# Reading an antibody interface with an LprI-like domain

The antibody Fv covered a mostly helical face of its target, along with the N-terminal tail and a loop between helices. The target was a lysozyme inhibitor LprI-like N-terminal domain-containing protein from Geminocystis.

Target sequence: MKMKESEAIEILNNRLKEVINKINLSLDLEGQNLLKKSQLTWIDYAQAKCELMADKFRGGTHQGLAYGYCFIEEQVNRIKELIAIENDHNNL

Starting design: VH: QVQLVQSGAEVKKPGSSVKVSCKASGGTFGTKYIGWVRQAPGQGLEWMGVILPVVGNADYPQRFQGRVTITADESTATAYMELRSLRSDDTAVYYCARLDFSSSSGFYLPYWGQGTLVTVSS VL: DIQMTQSPSSLSASVGDRVTITCRASDMINKYLNWYQHKPGEAPKLLIYSASKLHTGVPSRFSGSGSGTDFTLTINNLQPEDFATYYCQQLNDFPFSFGGGTKVEIK

Folding the sequences together gives this model.
Amino acid sequence: MKMKESEAIEILNNRLKEVINKINLSLDLEGQNLLKKSQLTWIDYAQAKCELMADKFRGGTHQGLAYGYCFIEEQVNRIKELIAIENDHNNL
Amino acid sequence: QVQLVQSGAEVKKPGSSVKVSCKASGGTFGTKYIGWVRQAPGQGLEWMGVILPVVGNADYPQRFQGRVTITADESTATAYMELRSLRSDDTAVYYCARLDFSSSSGFYLPYWGQGTLVTVSS
Amino acid sequence: DIQMTQSPSSLSASVGDRVTITCRASDMINKYLNWYQHKPGEAPKLLIYSASKLHTGVPSRFSGSGSGTDFTLTINNLQPEDFATYYCQQLNDFPFSFGGGTKVEIK
Repeated sequence: MKMKESEAIEILNNRLKEVINKINLSLDLEGQNLLKKSQLTWIDYAQAKCELMADKFRGGTHQGLAYGYCFIEEQVNRIKELIAIENDHNNL
Repeated sequence: QVQLVQSGAEVKKPGSSVKVSCKASGGTFGTKYIGWVRQAPGQGLEWMGVILPVVGNADYPQRFQGRVTITADESTATAYMELRSLRSDDTAVYYCARLDFSSSSGFYLPYWGQGTLVTVSS
Repeated sequence: DIQMTQSPSSLSASVGDRVTITCRASDMINKYLNWYQHKPGEAPKLLIYSASKLHTGVPSRFSGSGSGTDFTLTINNLQPEDFATYYCQQLNDFPFSFGGGTKVEIK
């Protein structure tokens, strides 16, 4: 179980990148800049939220696990959001 | 609602193998650990192993290393446990369970399959 | 791996009794310990989490205590529906091992 959360995060980062690349193909430069800003803001939010959620376990073996679990859930939710954005752009 | 539904009871001969399935519905599958636990008659709960499906590899307690293979298929939201070289003392109810985390409870096992009775007899 | 030692392995008690079940960890697990009730034909049911906190819907006659390596489940005013096997589980380090169980028999 150790390091598996880190490996899952890496895999999900690649899945995020793939969806972002697909959306970018359908966007002009202004749209691409808005997506980039949205993603940077989302990363900051997810990190801050997961630090807060993990702080309940500060100093214990659960702190890293709690952070990893939280961030993985944020990645899954973000992938769903991005897929919905892709579908809206393609299905207009 | 998250639900884990296991394959049906099996009767097996010694030396054979069994593969039990665990289909998850009503929630995220790929990023939640799925564990396998068994209970032999008159015995306690015993870990057999665990998998994180998105990663695709499993961890096993040493006593099961080499005899158990746990796999997962994200496309069907199904985990599998295969136990080989069956012996009569492998007769047990086999459960799959999902390891969850919450800020109120920490790590816990809120979702269990209904159990699969595997009987090994000559 | 962390070993969880539960005692007693079984006990008999009358309705209305107070029973105490203990669980000891082979290494420090802080408060990362759950208690489960397990009845034949059913999956285990969570009773206590974080050593001492009641899970939603669990009667207040169940209580848990302890930290570090020594933990106790207490059932006050034992009821007929409390006939079951009780397990502790540590959640400090993987594998999240179970104790051997305590079978509570109602006289």

All structures and outcomes here came from computation, and none was checked at the bench. Binder residues are marked HC (heavy chain) or LC (light chain) and numbered sequentially along each chain. Each mutant was built from the incumbent, the best design so far, and compared with it.

## 1. HC F101H

HC F101H was predicted to diminish binding. In CDR-H3, HC Phe101 had rested against target Phe57, Ala66 and Tyr69. Histidine still reached Ala66 and Tyr69 but lost Phe57, suggesting that a smaller, more polar ring suited this hydrophobic patch less well.

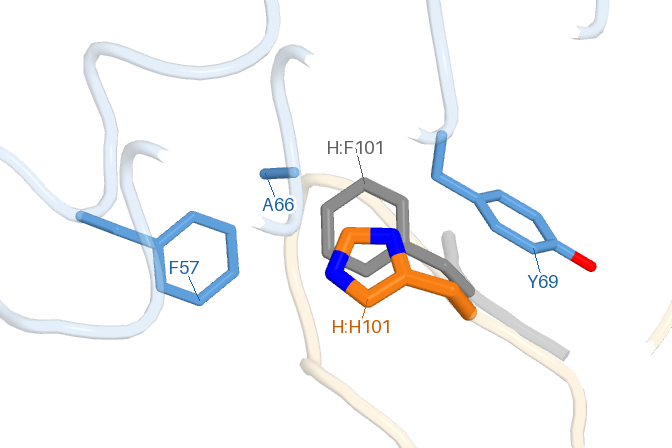
HC F101H beside target Phe57, Ala66 and Tyr69, with the old side chain gray, the new one orange and target residues blue. Only one of the repeated predictions is pictured each time, with dashes for its possible hydrogen bonds; the text counts only contacts that most of the models share.

## 2. HC L99I, F101I, F107N and LC D93E

Combining HC L99I, F101I and F107N with LC D93E was predicted to impair binding severely. No reliable complex emerged. HC Leu99 had only grazed target Met1, and LC Asp93 had no consistent partner, but HC Phe101 and Phe107 together had covered target Phe57, Leu65, Ala66 and Tyr69. Removing both rings was a plausible cause, though no mutation could be singled out.

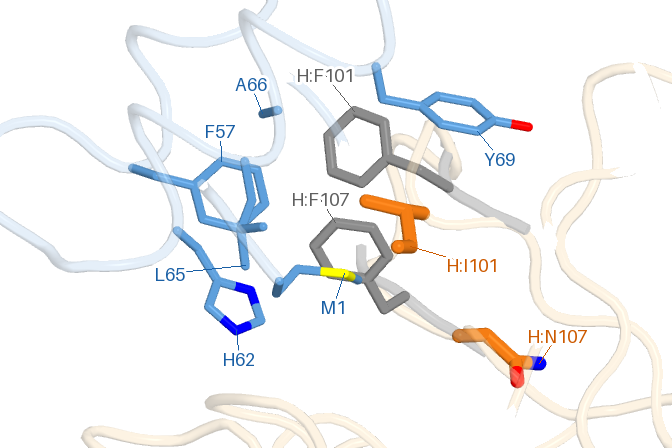
HC F101I and F107N near target Phe57, Leu65, Ala66 and Tyr69.

## 3. HC T31D, K32Y and LC L91G, F94L

The mutant carrying HC T31D and K32Y with LC L91G and F94L was expected to be a far weaker binder. Its placement was uncertain, leaving only the old contacts to interpret. In CDR-H1, HC Thr31 had touched target Ile72 and Val76, while HC Lys32 paired with target Glu73. In CDR-L3, LC Leu91 had made a backbone hydrogen bond to target His62, and LC Phe94 had met target Met1. Trading a positive charge for a negative one near Glu73 may have hurt, as may shrinking the LC side chains.

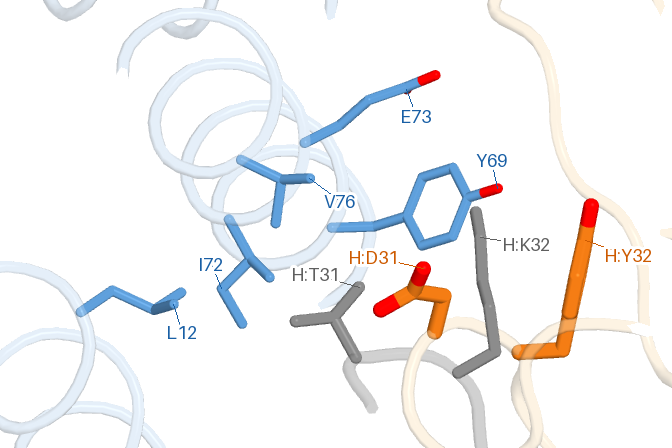
HC T31D and K32Y near target Ile72, Glu73 and Val76.

## 4. HC D59G

HC D59G alone was predicted to diminish binding sharply, and the model could not settle on a pose. In CDR-H2, HC Asp59 had formed a salt bridge with target Lys4. Glycine removed the carboxylate and allowed more backbone freedom, either of which could have loosened the hold on the target's tail.

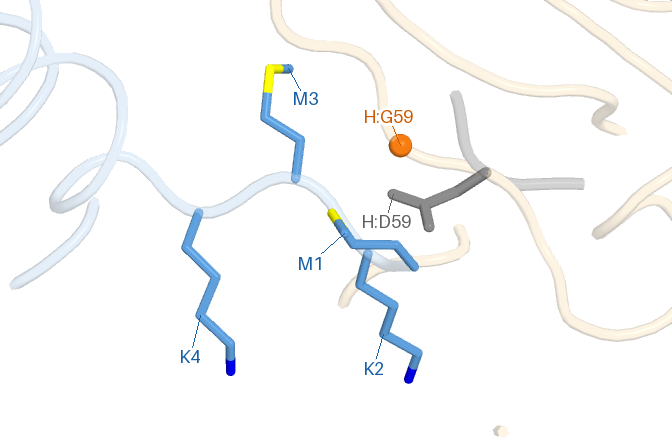
HC D59G beside target Met1, Lys2, Met3 and Lys4.

## 5. HC S103P

Predicted binding was essentially unchanged by HC S103P. The CDR-H3 serine had brushed target Met53 and Lys56. Proline leaned on target Phe57, while HC Tyr33 stopped packing against target Met1, so gain and loss may have cancelled. The starting design remained the incumbent.

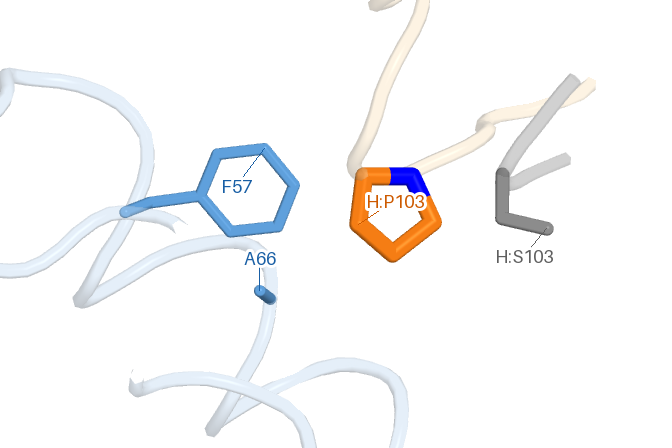
HC S103P near target Phe57 and Ala66, with the old binder laid onto the new pose.

## 6. HC F101L, G106H, F107M and LC Y32R

Together, HC F101L, G106H and F107M and LC Y32R were predicted to impair binding greatly. HC Leu101 reached target Leu65 and Tyr69 but missed Phe57 and Ala66, and HC Met107 found no lasting partner. HC His106 skimmed target His62, where glycine had skimmed Phe57. In CDR-L1, LC Arg32 hydrogen-bonded to His62 but gave up the tyrosine's contact with Phe57. New contacts from HC Asn57 to target Lys4 and HC Ser105 to target Phe57 apparently could not offset the combined loss of aromatic packing.

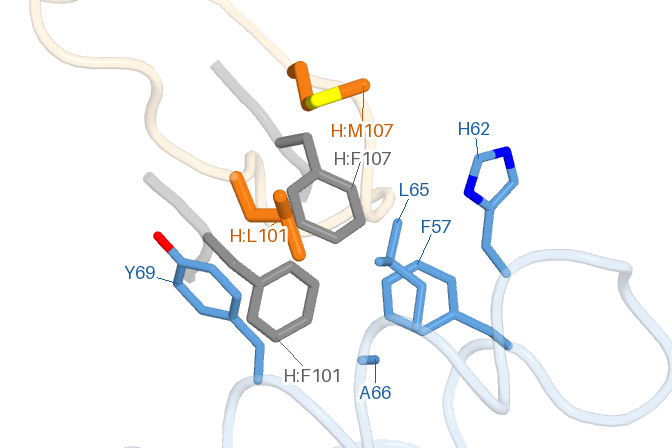
HC F101L and F107M near target Phe57, Leu65, Ala66 and Tyr69.

## 7. LC L91W

LC L91W was predicted to boost binding. Tryptophan kept leucine's backbone hydrogen bond to target His62 and added packing against target Phe57 and His62, probably because the broad indole spanned a gap that leucine could not. At the target's tail, HC Tyr33 and Val55 gained contacts with Met3 or Lys4, while HC Tyr33 and LC Phe96 stopped packing against Met1. This mutant became the incumbent.

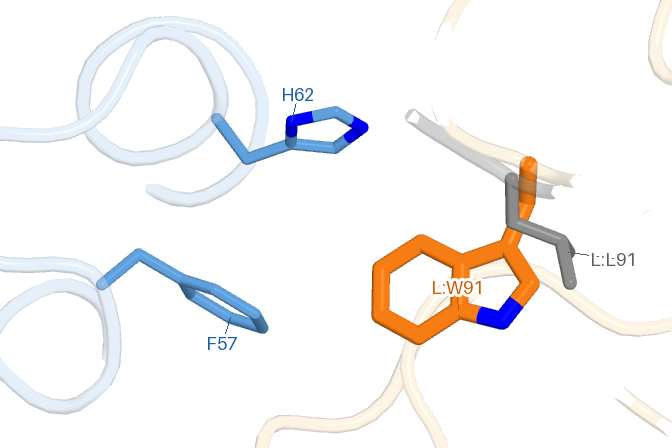
LC L91W beside target Phe57 and His62.

## 8. HC Y33F, S103P and LC W91L, F94L

A much weaker binder was expected from HC Y33F and S103P plus LC W91L and F94L. No trustworthy pose was found. In CDR-H1, HC Tyr33 had lain against target Met3, Glu5 and Tyr69 and hydrogen-bonded to the target Lys4 backbone, which phenylalanine's side chain could not do. The leucines removed rings from target Phe57 and His62 (LC 91) and Met1 and Met3 (LC 94). HC S103P had been neutral earlier, casting suspicion on the others without separating them.

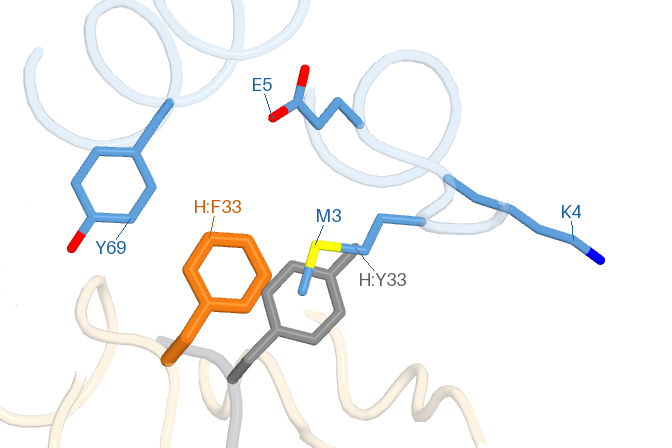
HC Y33F near target Met3, Lys4, Glu5 and Tyr69.

## 9. HC V55I

Though it added just one carbon, HC V55I was predicted to diminish binding greatly. In CDR-H2, valine had touched target Lys4, Glu7 and Ala8; isoleucine sat further along the helix, on Ala8, Ile11 and Leu12. HC Thr31, Leu52 and Val54 lost their respective contacts with target Ile72, Lys4 and Ala8. The extra bulk may have displaced its neighbours, though the contacts did not fully explain so large an effect.

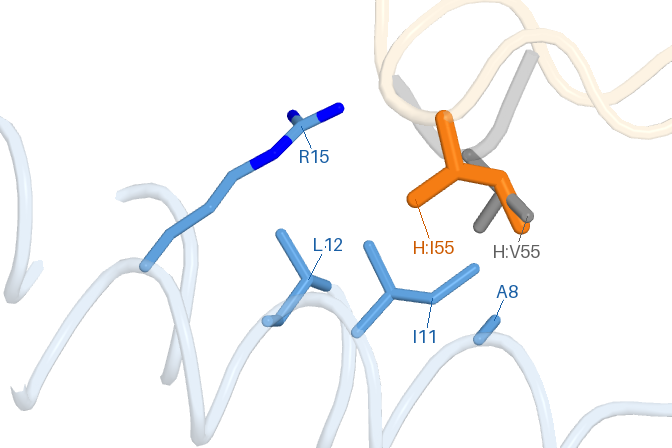
HC V55I near target Ala8, Ile11, Leu12 and Arg15, with the old binder laid onto the new pose.

## 10. HC L52Q

With HC L52Q, the design was expected to be a stronger binder. This CDR-H2 position moved from target Lys4 to Ile72. HC Phe29 gained a backbone hydrogen bond to target Lys80, HC Lys32 packed against target Glu73, and HC Tyr33 switched its hydrogen bond from the target's Lys4 backbone to that of Met3. HC Thr31 and Val54 left target Ile72 and Ala8, respectively. Glutamine showed no hydrogen bond to the target, so the benefit may have come from reseating the loops. It joined LC Trp91 in the incumbent.

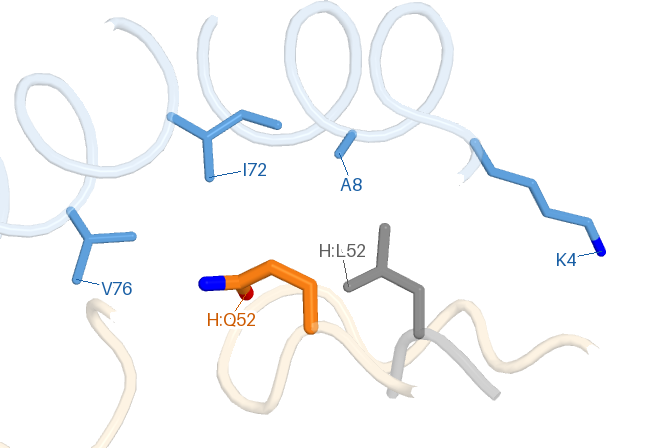
HC L52Q among target Lys4, Ala8, Ile72 and Val76.

## 11. LC W91L

The reversion LC W91L was predicted to impair binding drastically. Tryptophan had been resting on target Phe57, and without it the model offered no dependable arrangement. Since leucine had been tolerated in the starting design, the HC Gln52 background seemed especially reliant on the indole.

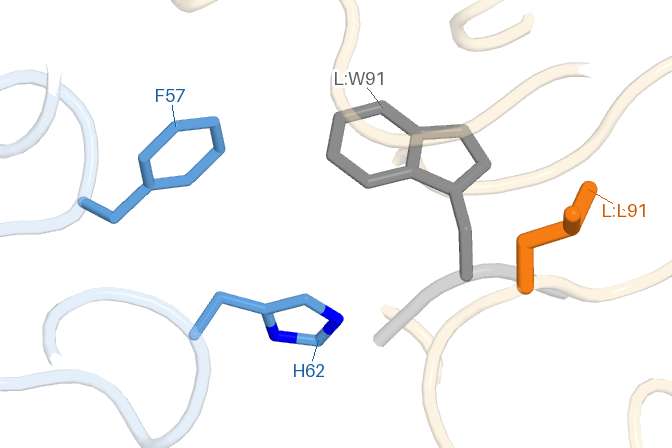
LC W91L beside target Phe57 and His62.

## 12. LC K31R

LC K31R made no appreciable difference to predicted binding. Neither side chain at this CDR-L1 position engaged the target consistently, and the positive charge was conserved. HC Val54 lost a backbone hydrogen bond to target Arg15 without evident cost. The incumbent stayed.

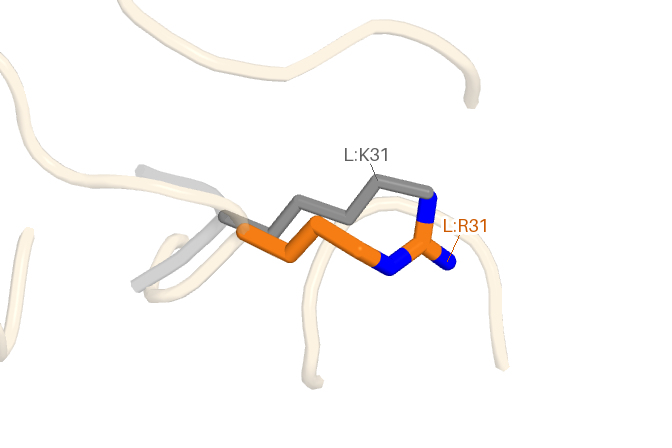
LC K31R, with no target residue close enough to be drawn.

## 13. HC Q52L, N57L and LC N30D, K31R

HC Q52L and N57L, together with LC N30D and K31R, were predicted to improve binding. In CDR-H2, HC Asn57 had hydrogen-bonded to the target Lys4 backbone; leucine instead nestled against Lys4, Glu7, Ala8 and Ile11. HC Leu52 kept glutamine's contact with target Ile72, and neither LC mutation engaged the target.

Elsewhere, HC Lys32 gained a hydrogen bond to target Tyr69, and LC Asn92 and Asp93 gained bonds to target His62 and Thr61, respectively. The HC Phe29 bond to target Lys80 disappeared, as did packing of HC Lys32 on target Glu73 and HC Tyr33 on target Ile72. Burying nonpolar surface under HC Leu57 was a plausible contributor, but it was not tested alone. All four mutations were carried forward.

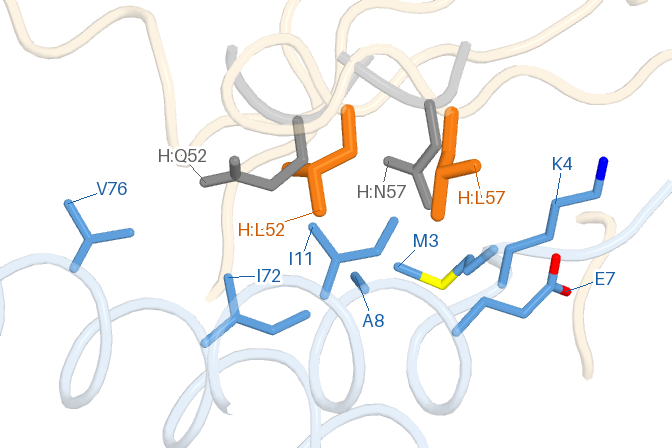
HC N57L and Q52L near target Lys4, Glu7, Ala8, Ile11 and Ile72.

## 14. HC K32P

A far weaker binder was expected after HC K32P. Lysine's hydrogen bond to target Tyr69 gave way to a glancing touch, and neighbouring HC Tyr33 lost its bond to the target Met3 backbone. HC Phe107 left target Ala66, and the LC contacts with target His62 rearranged. Proline lacks a hydrogen-bond donor and may also have distorted CDR-H1.

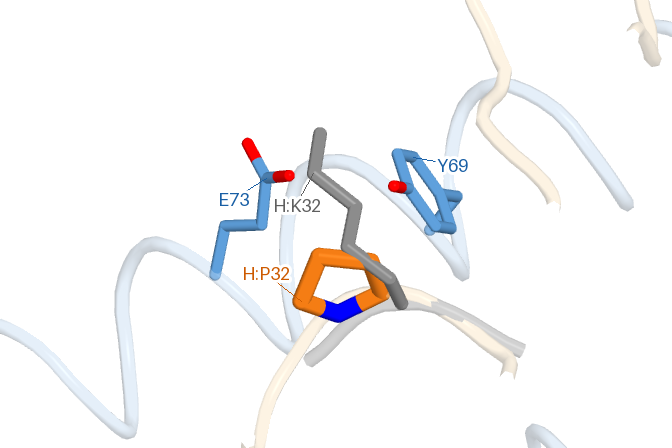
HC K32P beside target Tyr69 and Glu73.

## 15. HC V54H

HC V54H was predicted to diminish binding. Histidine still touched target Val76 but lost valine's backbone hydrogen bond to target Arg15. HC Val55 left target Ala8, and LC Asn92 lost a backbone bond to target His62. Although HC Leu99 and Phe101 gained backbone bonds to target Tyr69, the larger polar ring seemed to fit CDR-H2 less well against the helices.

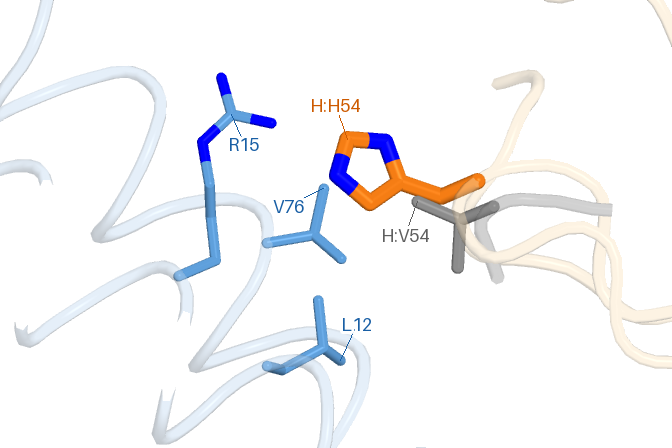
HC V54H near target Leu12, Arg15 and Val76.

## The best design and what the target favored

Mutant 13 was the best overall and was expected to be a far stronger binder than the start, with a confidently modelled interface. It retained HC N57L and LC N30D, K31R and L91W; HC position 52 had returned to leucine.

Final design: VH: QVQLVQSGAEVKKPGSSVKVSCKASGGTFGTKYIGWVRQAPGQGLEWMGVILPVVGLADYPQRFQGRVTITADESTATAYMELRSLRSDDTAVYYCARLDFSSSSGFYLPYWGQGTLVTVSS VL: DIQMTQSPSSLSASVGDRVTITCRASDMIDRYLNWYQHKPGEAPKLLIYSASKLHTGVPSRFSGSGSGTDFTLTINNLQPEDFATYYCQQWNDFPFSFGGGTKVEIK

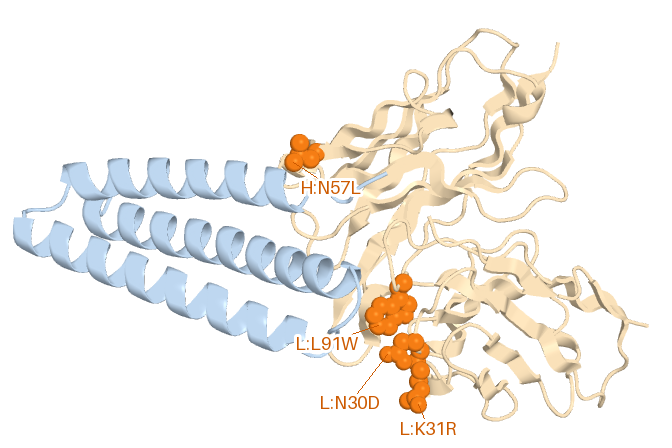
The whole final complex, with the target pale blue, the binder pale orange and side chains that differ from the start as orange spheres.

The predictions favored aromatic side chains over target Phe57, His62, Leu65, Ala66 and Tyr69. Single mutations supported HC Phe101 and LC Trp91, whereas HC Phe107 and LC Tyr32 were changed only in combinations.

Along the target surface formed by Ala8, Ile11, Leu12, Ile72 and Val76, they favored compact aliphatic residues: valines at HC 54 and 55 and, less certainly, leucine at HC 57. HC 52 accepted leucine or glutamine, depending on context.

Around these patches, the favored design kept HC Lys32 bonded to target Tyr69, HC Asp59 and Tyr33 bonded to the backbone of the target's tail, and LC Phe94 lying against that tail. The predictions argued against stripping out aromatic rings, enlarging HC 54 or 55, and placing glycine at HC 59 or proline at HC 32.